Researcher: The target is a putative Crp/Fnr family transcriptional regulator from Alphaproteobacteria, possibly just one domain: MSEPVIDIGVLERVGAAAAQFAPGERIFVQDDGGDCMYVVRSGRVSIKAGGMVLENIEANGVFGEMSLIDGSPRSATAVAEEPTEVLPIDRAAFHELVRHDPEFALRLMRLLAGRIRRTNESL

The starting antibody Fv, numbered sequentially along each chain, is: VH: QVQLQESGPGLVKPSQTLSLTCTVSGYVKNPFYLSNWIRQHPGKGLEWIGYIFLGEFTDYNPSLKSRVTISRDTSKNQFSLKLSSVTAADTAVYYCARMHISEAYWGQGTLVTVSS VL: DVVMTQSPLSLPVTLGQPASISCRSSQSVTNDFFGKYLEWFQQRPGQSPRLLIYGASNRASGVPDRFSGSGSGTDFTLKISRVEAEDVGVYYCYQSLENPRTFGQGTKLEIK

Predicted complex (target, then binder):
């Protein structure tokens, strides 16, 4: 993808500790509740549903955004495919990001539009 | 286990700049916190001064905005308050506070007296 | 600015009895999408403030279950089911939806 949704360097400068996952560990499971999205600091996350890999998310990539945006259950399972570190963005953090950096919201919209187009092309 | 400590001069002369530093120690899981400065005048309630978010986005109380700067020290785990052109009305206990949703960590507060 | 108005400002209470503090905001501090932006802080004599309640009704870690919060929109309440001696201090409501962030005037809780 072209431009990252959020600058991980900013997050590192404020001393954030990432959540760590071993290869094969599930970050969240399809149909579970969730109210945060994640940024991949390092490693790789696969997004899986119906036994199929829908997306691979690498450093600077984001995932889990749909449950945050509309409150719906997780639409897929997120699995670490290698040693992976992620930073959670909860609802309050999302609000402060949009308040202070509206371009974050636009970048997220572009990401979602791209994902929708890829899904439509696979029909 | 997050701890905050204010440091800086306890006495400042009128028209000078009040300068405080908040030193943060301990483990931080969630980086999306607001690093706030809040003050409490003698015998009175709490007044929000402003915050810095993600080390770069600031917002300030409009009543102080022309005189206040909040910044993050690049040596990390510190953020600072500068309040220019102080008067006796700026005498207060100054707190730094880190806030996010279910968590709030406050320093112990430092009294700053503005007097000739 | 969102003005936060607390009532009462002084609250003498007998040990073991309930206490209730009202906080009213000049405009809604509830957002249907993001939730309720109302917090309660406790400041014991000579100490820094401490978070009690966030999101109007959720207890912060380590806060005894005798503290509860409720409300939405512009009208919020903090309740203490059985006041203990350690509850003496000043209680502030605080809104976190709009900048400037603002506090209520404080309610001083004392034991009769």
């Amino acid at each position: 993808m072209s431009e990252p949704v959020i600058d991980i360097g900013v997050l590192e400068r404020v001393g954030a500790a990432a959540a760590q996952f071993a290869p094969g560990e599930r970050i969240f499971v399809q149909d579970d509740g969730g109210d945060c999205m994640y940024v991949v600091r390092s490693g790789r996350v696969s997004i899986k549903a119906g036994g199929m890999v829908l997306e691979n998310i690498e450093a600077n990539g984001v995932f889990g955004e749909m449950s945050l945006i509309d409150g719906s259950p997780r639409s897929a399972t997120a699995v670490a495919e290698e040693p992976t570190e992620v930073l959670p963005i909860d609802r309050a953090a999302f609000h402060e990001l949009v308040r202070h950096d509206p371009e974050f919201a636009l970048r997220l919209m572009r990401l979602l539009a791209g994902r929708i187009r890829r899904t439509n092309e696979s029909l | 286990q997050v701890q905050l400590q204010e440091s800086g001069p306890g006495l400042v002369k009128p028209s000078q700049t009040l300068s405080l530093t908040c030193t943060v120690s301990g483990y931080v899981k969630n980086p999306f916190y607001l690093s706030n400065w809040i003050r409490q005048h003698p015998g009175k309630g709490l007044e929000w001064i402003g915050y810095i978010f993600l080390g770069e986005f600031t917002d300030y109380n409009p009543s102080l905005k022309s005189r206040v700067t909040i910044s993050r020290d690049t040596s990390k785990n510190q953020f600072s308050l500068k309040l220019s052109s102080v008067t006796a009305a700026d005498t207060a206990v100054y707190y730094c506070a880190r806030m996010h949703i279910s968590e709030a960590y406050w320093g112990q507060g430092t009294l700053v007296t503005v007097s000739s | 600015d969102v003005v936060m108005t607390q009532s009462p400002l002084s609250l003498p209470v007998t040990l073991g009895q309930p206490a209730s503090i009202s906080c009213r905001s000049s405009q809604s501090v509830t957002n249907d999408f993001f939730g309720k932006y109302l917090e309660w802080f406790q400041q014991r004599p000579g100490q820094s403030p401490r978070l009690l309640i966030y999101g109007a009704s959720n207890r912060a870690s380590g806060v005894p279950d005798r503290f509860s919060g409720s409300g939405s929109g512009t009208d919020f309440t903090l309740k203490i089911s059985r006041v203990e001696a350690e509850d003496v201090g000043v209680y502030y409501c605080y809104q976190s939806l709009e900048n400037p962030r603002t506090f209520g005037q404080g309610t001083k809780l004392e034991i009769k």

Modeller: All structures and binding effects here are computed, and none has been tested experimentally.

Researcher: What does heavy-chain Asn30Arg do in the first round?

Modeller: Predicted binding is essentially unchanged. In CDR-H1, a hydrogen bond to target Asp90 becomes a salt bridge, but heavy-chain Tyr33 loses its hydrogen bond to the target backbone at Val14, perhaps offsetting any gain. Asn30 stays.

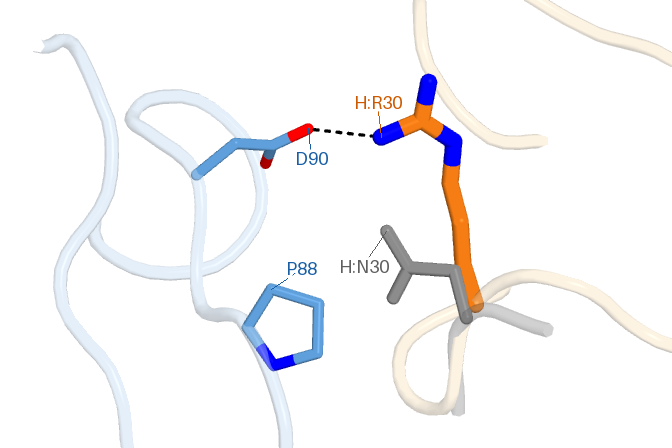
Heavy-chain Asn30Arg near target Pro88 and Asp90, with the old side chain gray, the new one orange and target residues blue. Dashes in these pictures mark polar contacts in a single prediction; only those that persist from model to model count as bonds in the text.

Researcher: And heavy-chain Ile101Leu, in CDR-H3?

Modeller: It performs about the same in silico. These similarly sized hydrophobic side chains both rest against target Ala92, and the parent sequence keeps isoleucine.

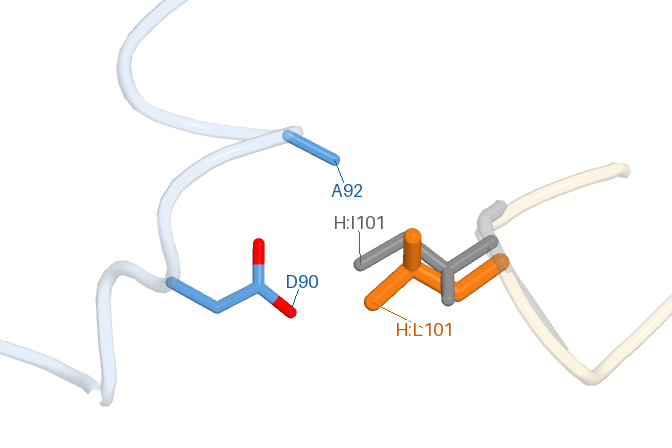
Heavy-chain Ile101Leu near target Asp90 and Ala92.

Researcher: What about heavy-chain Tyr27Arg/Val28Ile/Tyr33Gly with light-chain Ser96Thr?

Modeller: Predicted binding is stronger, and this becomes the parent sequence. Surprisingly, the replaced CDR-H1 residues give up their contacts: Tyr27 packing and a Val28 backbone hydrogen bond at target Ala17, and Tyr33's bond to target Val14. Light-chain position 96 still only grazes target Arg99. Heavy-chain Pro31 and Leu54 now meet Val14, so the loops may settle better, but no single replacement can be credited.

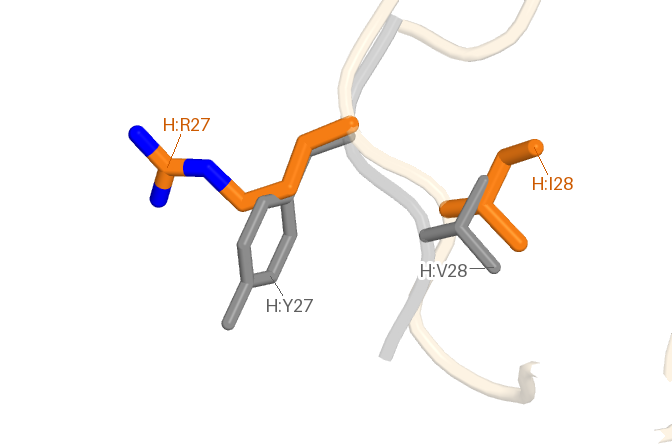
Heavy-chain Tyr27Arg/Val28Ile, with the old binder laid onto the new pose and no target residue close enough to draw.

Researcher: How does heavy-chain Phe32Leu/Phe57Tyr compare?

Modeller: It outperforms the parent sequence in silico, and both replacements carry forward. Leu32 covers the same hydrophobic patch as phenylalanine, target Leu11, Ile89 and Ala93. In CDR-H2, Tyr57 still lies against target His100 and Asp101, adding a hydroxyl suited to that polar edge. Either replacement could be responsible.

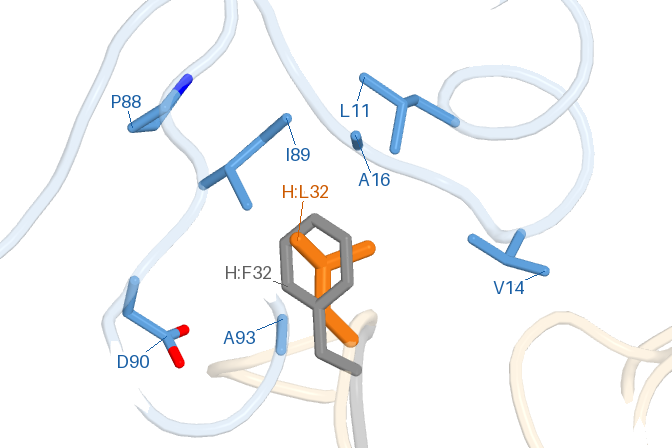
Heavy-chain Phe32Leu among target Leu11, Ile89, Ala93 and their neighbors.

Researcher: Next, heavy-chain Leu32Val/Phe53Gly with light-chain Phe33Tyr/Phe34Thr?

Modeller: Computed binding drops sharply, and no reliable complex emerges. In the parent sequence, heavy-chain Phe53 lies on target Ala93, Glu96 and Leu97. In CDR-L1, Phe33 meets target Asp70, while Phe34 contacts Leu68, Ile69, Arg91 and His95. Shrinking heavy-chain Leu32, Phe53 and light-chain Phe34 together probably removes too much nonpolar surface.

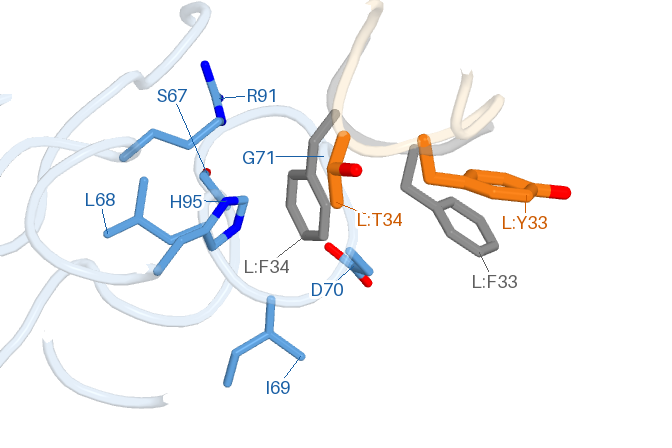
Light-chain Phe33Tyr/Phe34Thr laid onto the earlier pose, near target Leu68, Ile69, Asp70, Arg91 and His95.

Researcher: What happens with heavy-chain Phe53Tyr and light-chain Leu97Phe?

Modeller: Predicted binding is much weaker, so neither is kept. Tyr53 retains the packing and adds a hydrogen bond to the target backbone at Ala93. In CDR-L3, Phe97 preserves the backbone hydrogen bond to target Arg99. These contacts don't explain the loss.

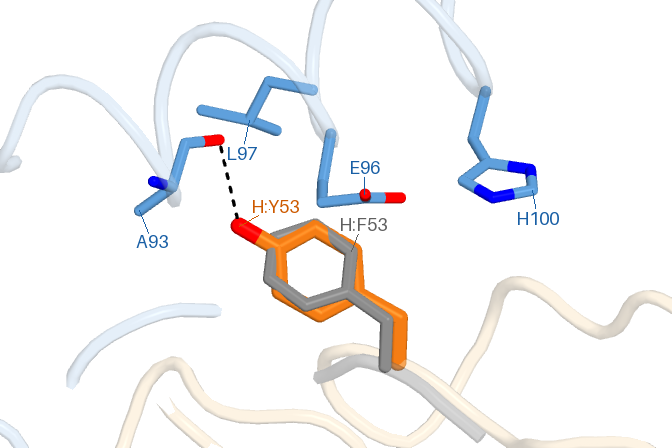
Heavy-chain Phe53Tyr beside target Ala93, Glu96, Leu97 and His100.

Researcher: And heavy-chain Gly55Val alone?

Modeller: That replacement is computed to be favorable and joins the parent sequence. In CDR-H2, glycine just brushes target Val14, whereas valine lightly touches Val10, Arg13 and Val14. Heavy-chain framework Thr74 also gains packing against Arg13, although heavy-chain Glu56 loses its salt bridge there. A small nonpolar group plausibly suits this valine-bearing target helix.

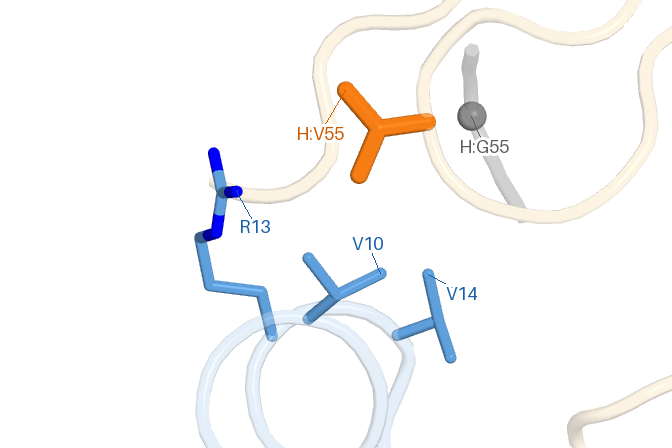
Heavy-chain Gly55Val near target Val10, Arg13 and Val14.

Researcher: How about heavy-chain Arg27Ser/Leu32Gly/Leu34Phe/Tyr57Phe?

Modeller: This is expected to be a far weaker binder, with no dependable placement on the target. Glycine removes the side chain covering the Leu11 patch, and Phe57 cannot make the hydrogen bond that Tyr57 forms with target Asp101 in the parent sequence. Phe34 may also crowd target Glu96, where leucine sits. Arg27 has little contact to lose. The parent sequence stands.

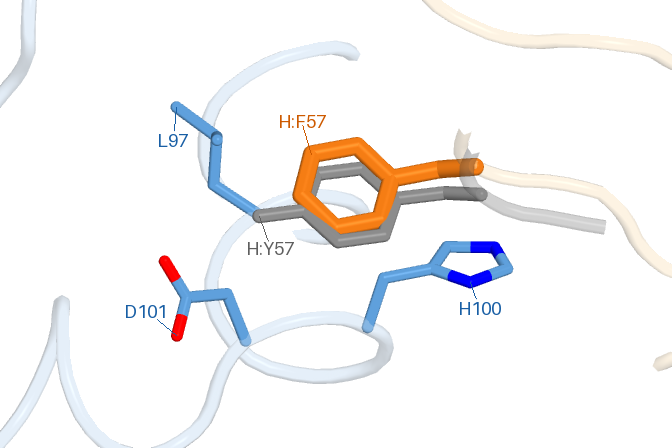
Heavy-chain Tyr57Phe near target Leu97, His100 and Asp101.

Researcher: What comes of heavy-chain Tyr51Lys/Phe53Tyr/Ile101Met with light-chain Asn99Gln?

Modeller: It underperforms badly in silico, and its position on the target is uncertain. In CDR-H2, Tyr51 hydrogen-bonds to target Glu96 and His100 and lays its ring against the histidine, an arrangement flexible lysine is unlikely to reproduce. The other replacements alter residues touching target Ala93, Ala92 and, faintly, Arg99, so the cause remains unresolved. None is retained.

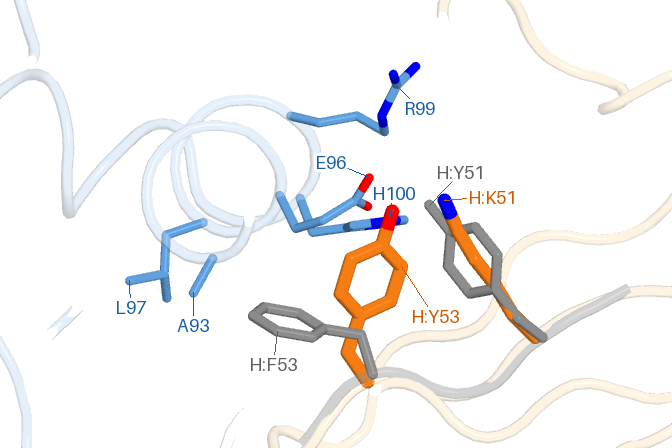
Heavy-chain Tyr51Lys/Phe53Tyr laid onto the earlier pose, beside target Ala93, Glu96, Leu97 and His100.

Researcher: What does heavy-chain Val55Asp do?

Modeller: Computed binding goes down, so valine stays. Aspartate skims target Arg13 and Val14 without forming a salt bridge. The light touch on target Val10 disappears, as does heavy-chain Thr74's packing on Arg13. Since valine outperforms both glycine and aspartate, modest nonpolar bulk seems preferable here.

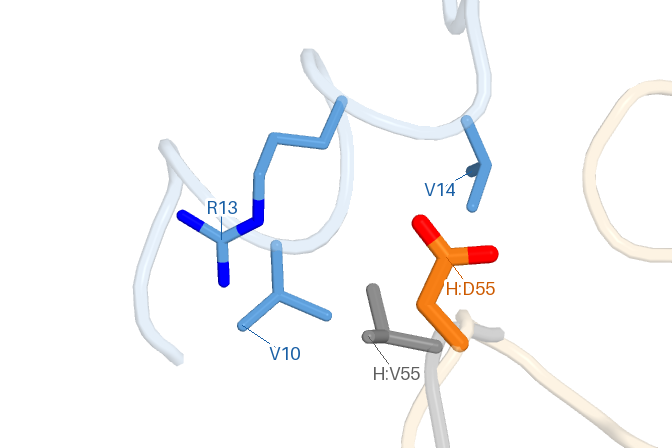
Heavy-chain Val55Asp near target Val10, Arg13 and Val14.

Researcher: And heavy-chain Pro31Ala with light-chain Arg101Phe?

Modeller: The pair is computed to be unfavorable and is dropped. Ala31 keeps proline's contacts with target Gly15 and Ala16 and adds Val14, but may loosen CDR-H1. In CDR-L3, Phe101 removes a like-charge approach to target Arg99 while sacrificing the salt bridge to target Glu96. Light-chain Phe34 also leaves target Leu68 and Ile69. The lost bridge is a plausible cause, though it isn't isolated.

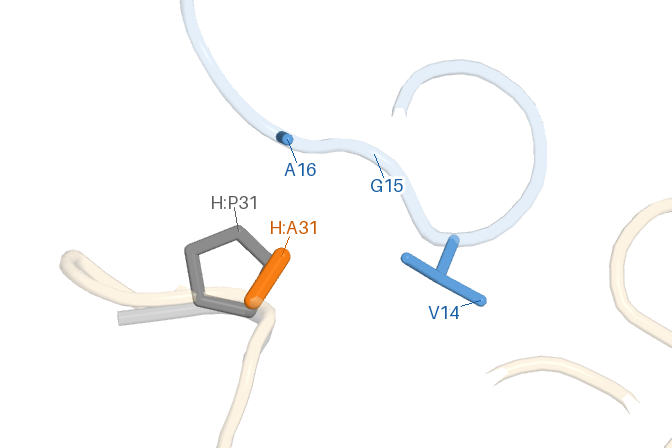
Heavy-chain Pro31Ala against target Val14, Gly15 and Ala16.

Researcher: How does heavy-chain Arg27Tyr/Leu32Phe/Ile101Leu with light-chain Asn31His fare?

Modeller: Predicted binding is weaker, leaving the parent sequence in place. Phe32 and Leu101 touch the same target residues as their predecessors, Tyr27 hardly reaches target Ala17, and light-chain position 31 has no lasting contact either way. Heavy-chain Phe53 loses target Ala93, so the larger ring at position 32 may disturb neighboring packing.

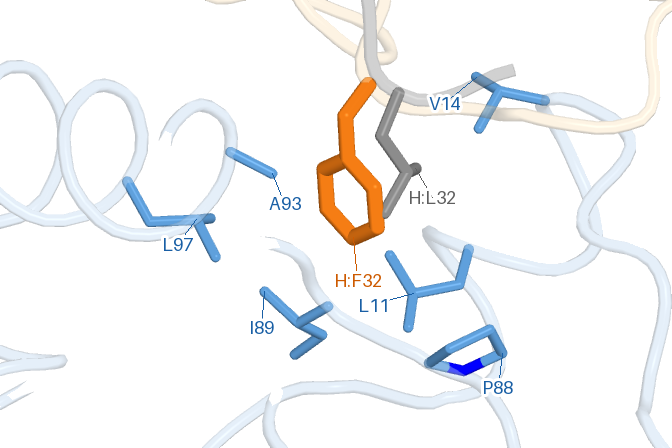
Heavy-chain Leu32Phe among target Leu11, Val14, Ile89, Ala93 and Leu97.

Researcher: What about heavy-chain Arg27Tyr/Leu32Phe/Tyr57Phe/Ile101Leu?

Modeller: It also underperforms in silico and is set aside. Phe57 keeps the packing on target His100 and Asp101 but loses the hydrogen bond. Heavy-chain Phe53 again comes away from Ala93, and a regained bond from heavy-chain Asn30 to target Asp90 apparently doesn't compensate. The previous round declines with Tyr57 intact, so the missing hydroxyl need not be the whole explanation.

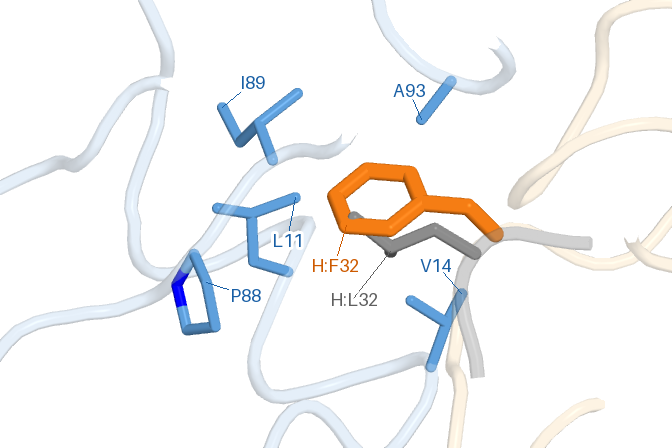
Heavy-chain Leu32Phe near target Leu11, Val14, Pro88, Ile89 and Ala93.

Researcher: And heavy-chain Tyr57Val by itself?

Modeller: This variant is expected to be a weaker binder, so tyrosine remains. Valine still touches target His100 but loses both the packing and the hydrogen bond at target Asp101. That suggests tyrosine's reach and polar tip are useful, without separating their contributions.

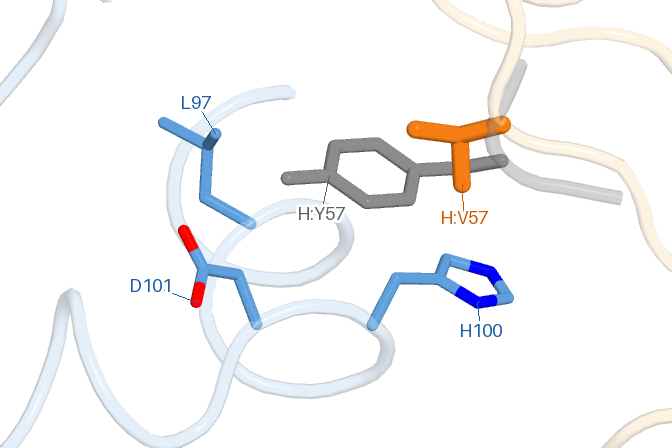
Heavy-chain Tyr57Val beside target Leu97, His100 and Asp101.

Researcher: What follows from heavy-chain Leu34His/His100Asn?

Modeller: Computed binding falls steeply, with no trustworthy bound arrangement, and neither replacement is kept. In the parent sequence, Leu34 rests against target Glu96, and the CDR-H3 histidine hydrogen-bonds to target Asp90. A polar ring may suit the first site poorly, and shorter asparagine may not reach the aspartate.

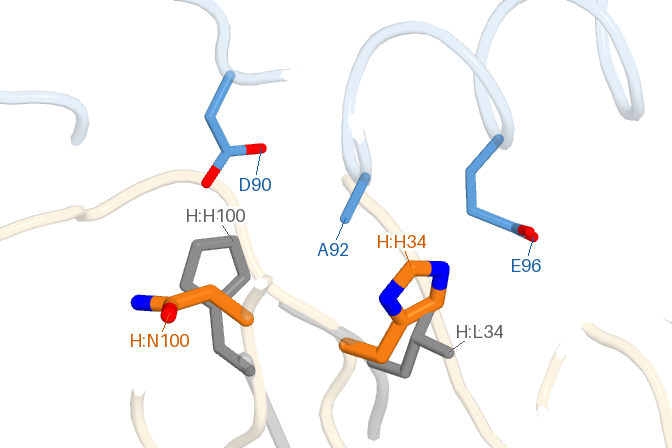
Heavy-chain Leu34His/His100Asn near target Asp90, Ala92 and Glu96.

Researcher: And heavy-chain Arg27Lys/Tyr51Leu/Leu54Glu/Tyr57Arg?

Modeller: Predicted binding is far weaker, again without a credible complex. Lys27 is a conservative change at the periphery, but the others remove both CDR-H2 tyrosines around target His100 and put a charge where leucine meets target Val10. Together these probably undo the loop's fit, so the parent sequence is unchanged.

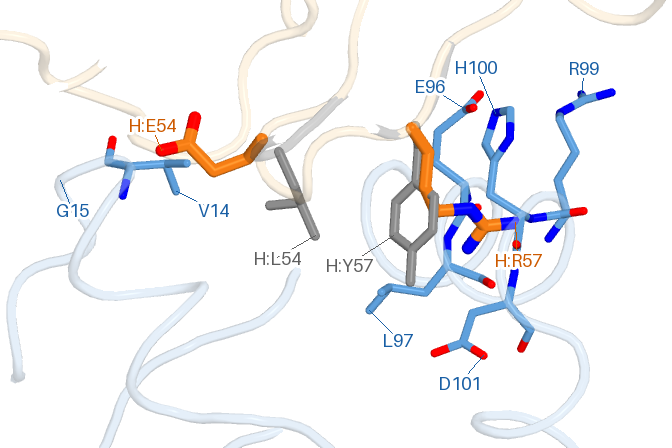
Heavy-chain Leu54Glu/Tyr57Arg laid onto the earlier pose, near target Val14, Leu97, His100 and Asp101.

Researcher: Which design is best overall, and what does this target want?

Modeller: The best carries heavy-chain Tyr27Arg/Val28Ile/Phe32Leu/Tyr33Gly/Gly55Val/Phe57Tyr and light-chain Ser96Thr. Its predicted binding is far stronger than the start's, with a confidently modeled interface: VH: QVQLQESGPGLVKPSQTLSLTCTVSGRIKNPLGLSNWIRQHPGKGLEWIGYIFLVEYTDYNPSLKSRVTISRDTSKNQFSLKLSSVTAADTAVYYCARMHISEAYWGQGTLVTVSS VL: DVVMTQSPLSLPVTLGQPASISCRSSQSVTNDFFGKYLEWFQQRPGQSPRLLIYGASNRASGVPDRFSGSGSGTDFTLKISRVEAEDVGVYYCYQTLENPRTFGQGTKLEIK

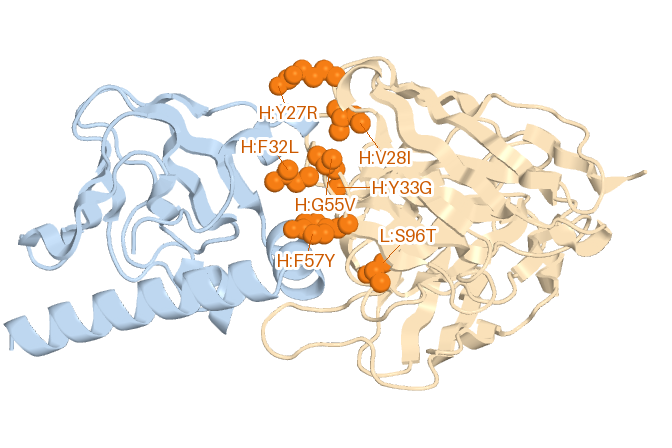
The whole final complex, with the target pale blue, the binder pale orange and side chains that differ from the start as orange spheres.

The predictions favor nonpolar coverage of the target's helices and adjoining strand: heavy-chain Leu32 on Leu11, Ile89 and Ala93, Phe53 on Ala93 and Leu97, and Leu54 and Val55 near Val10, plus light-chain Phe34 on Leu68, Ile69 and His95. Heavy-chain position 101 accepts isoleucine or leucine against target Ala92.

Around that packing, they favor well-placed polar partners: heavy-chain Tyr51 for target Glu96 and His100, heavy-chain Tyr57 for target Asp101, heavy-chain His100 for target Asp90, and light-chain Arg101 for target Glu96. Evidence is most direct at heavy-chain positions 55 and 57, since the other preferences rest largely on combined replacements.

They argue against shrinking the hydrophobic anchors, removing the CDR-H2 tyrosines or placing acidic side chains near target Val10 and Val14. An added salt bridge or hydrogen bond alone is no assurance of stronger predicted binding.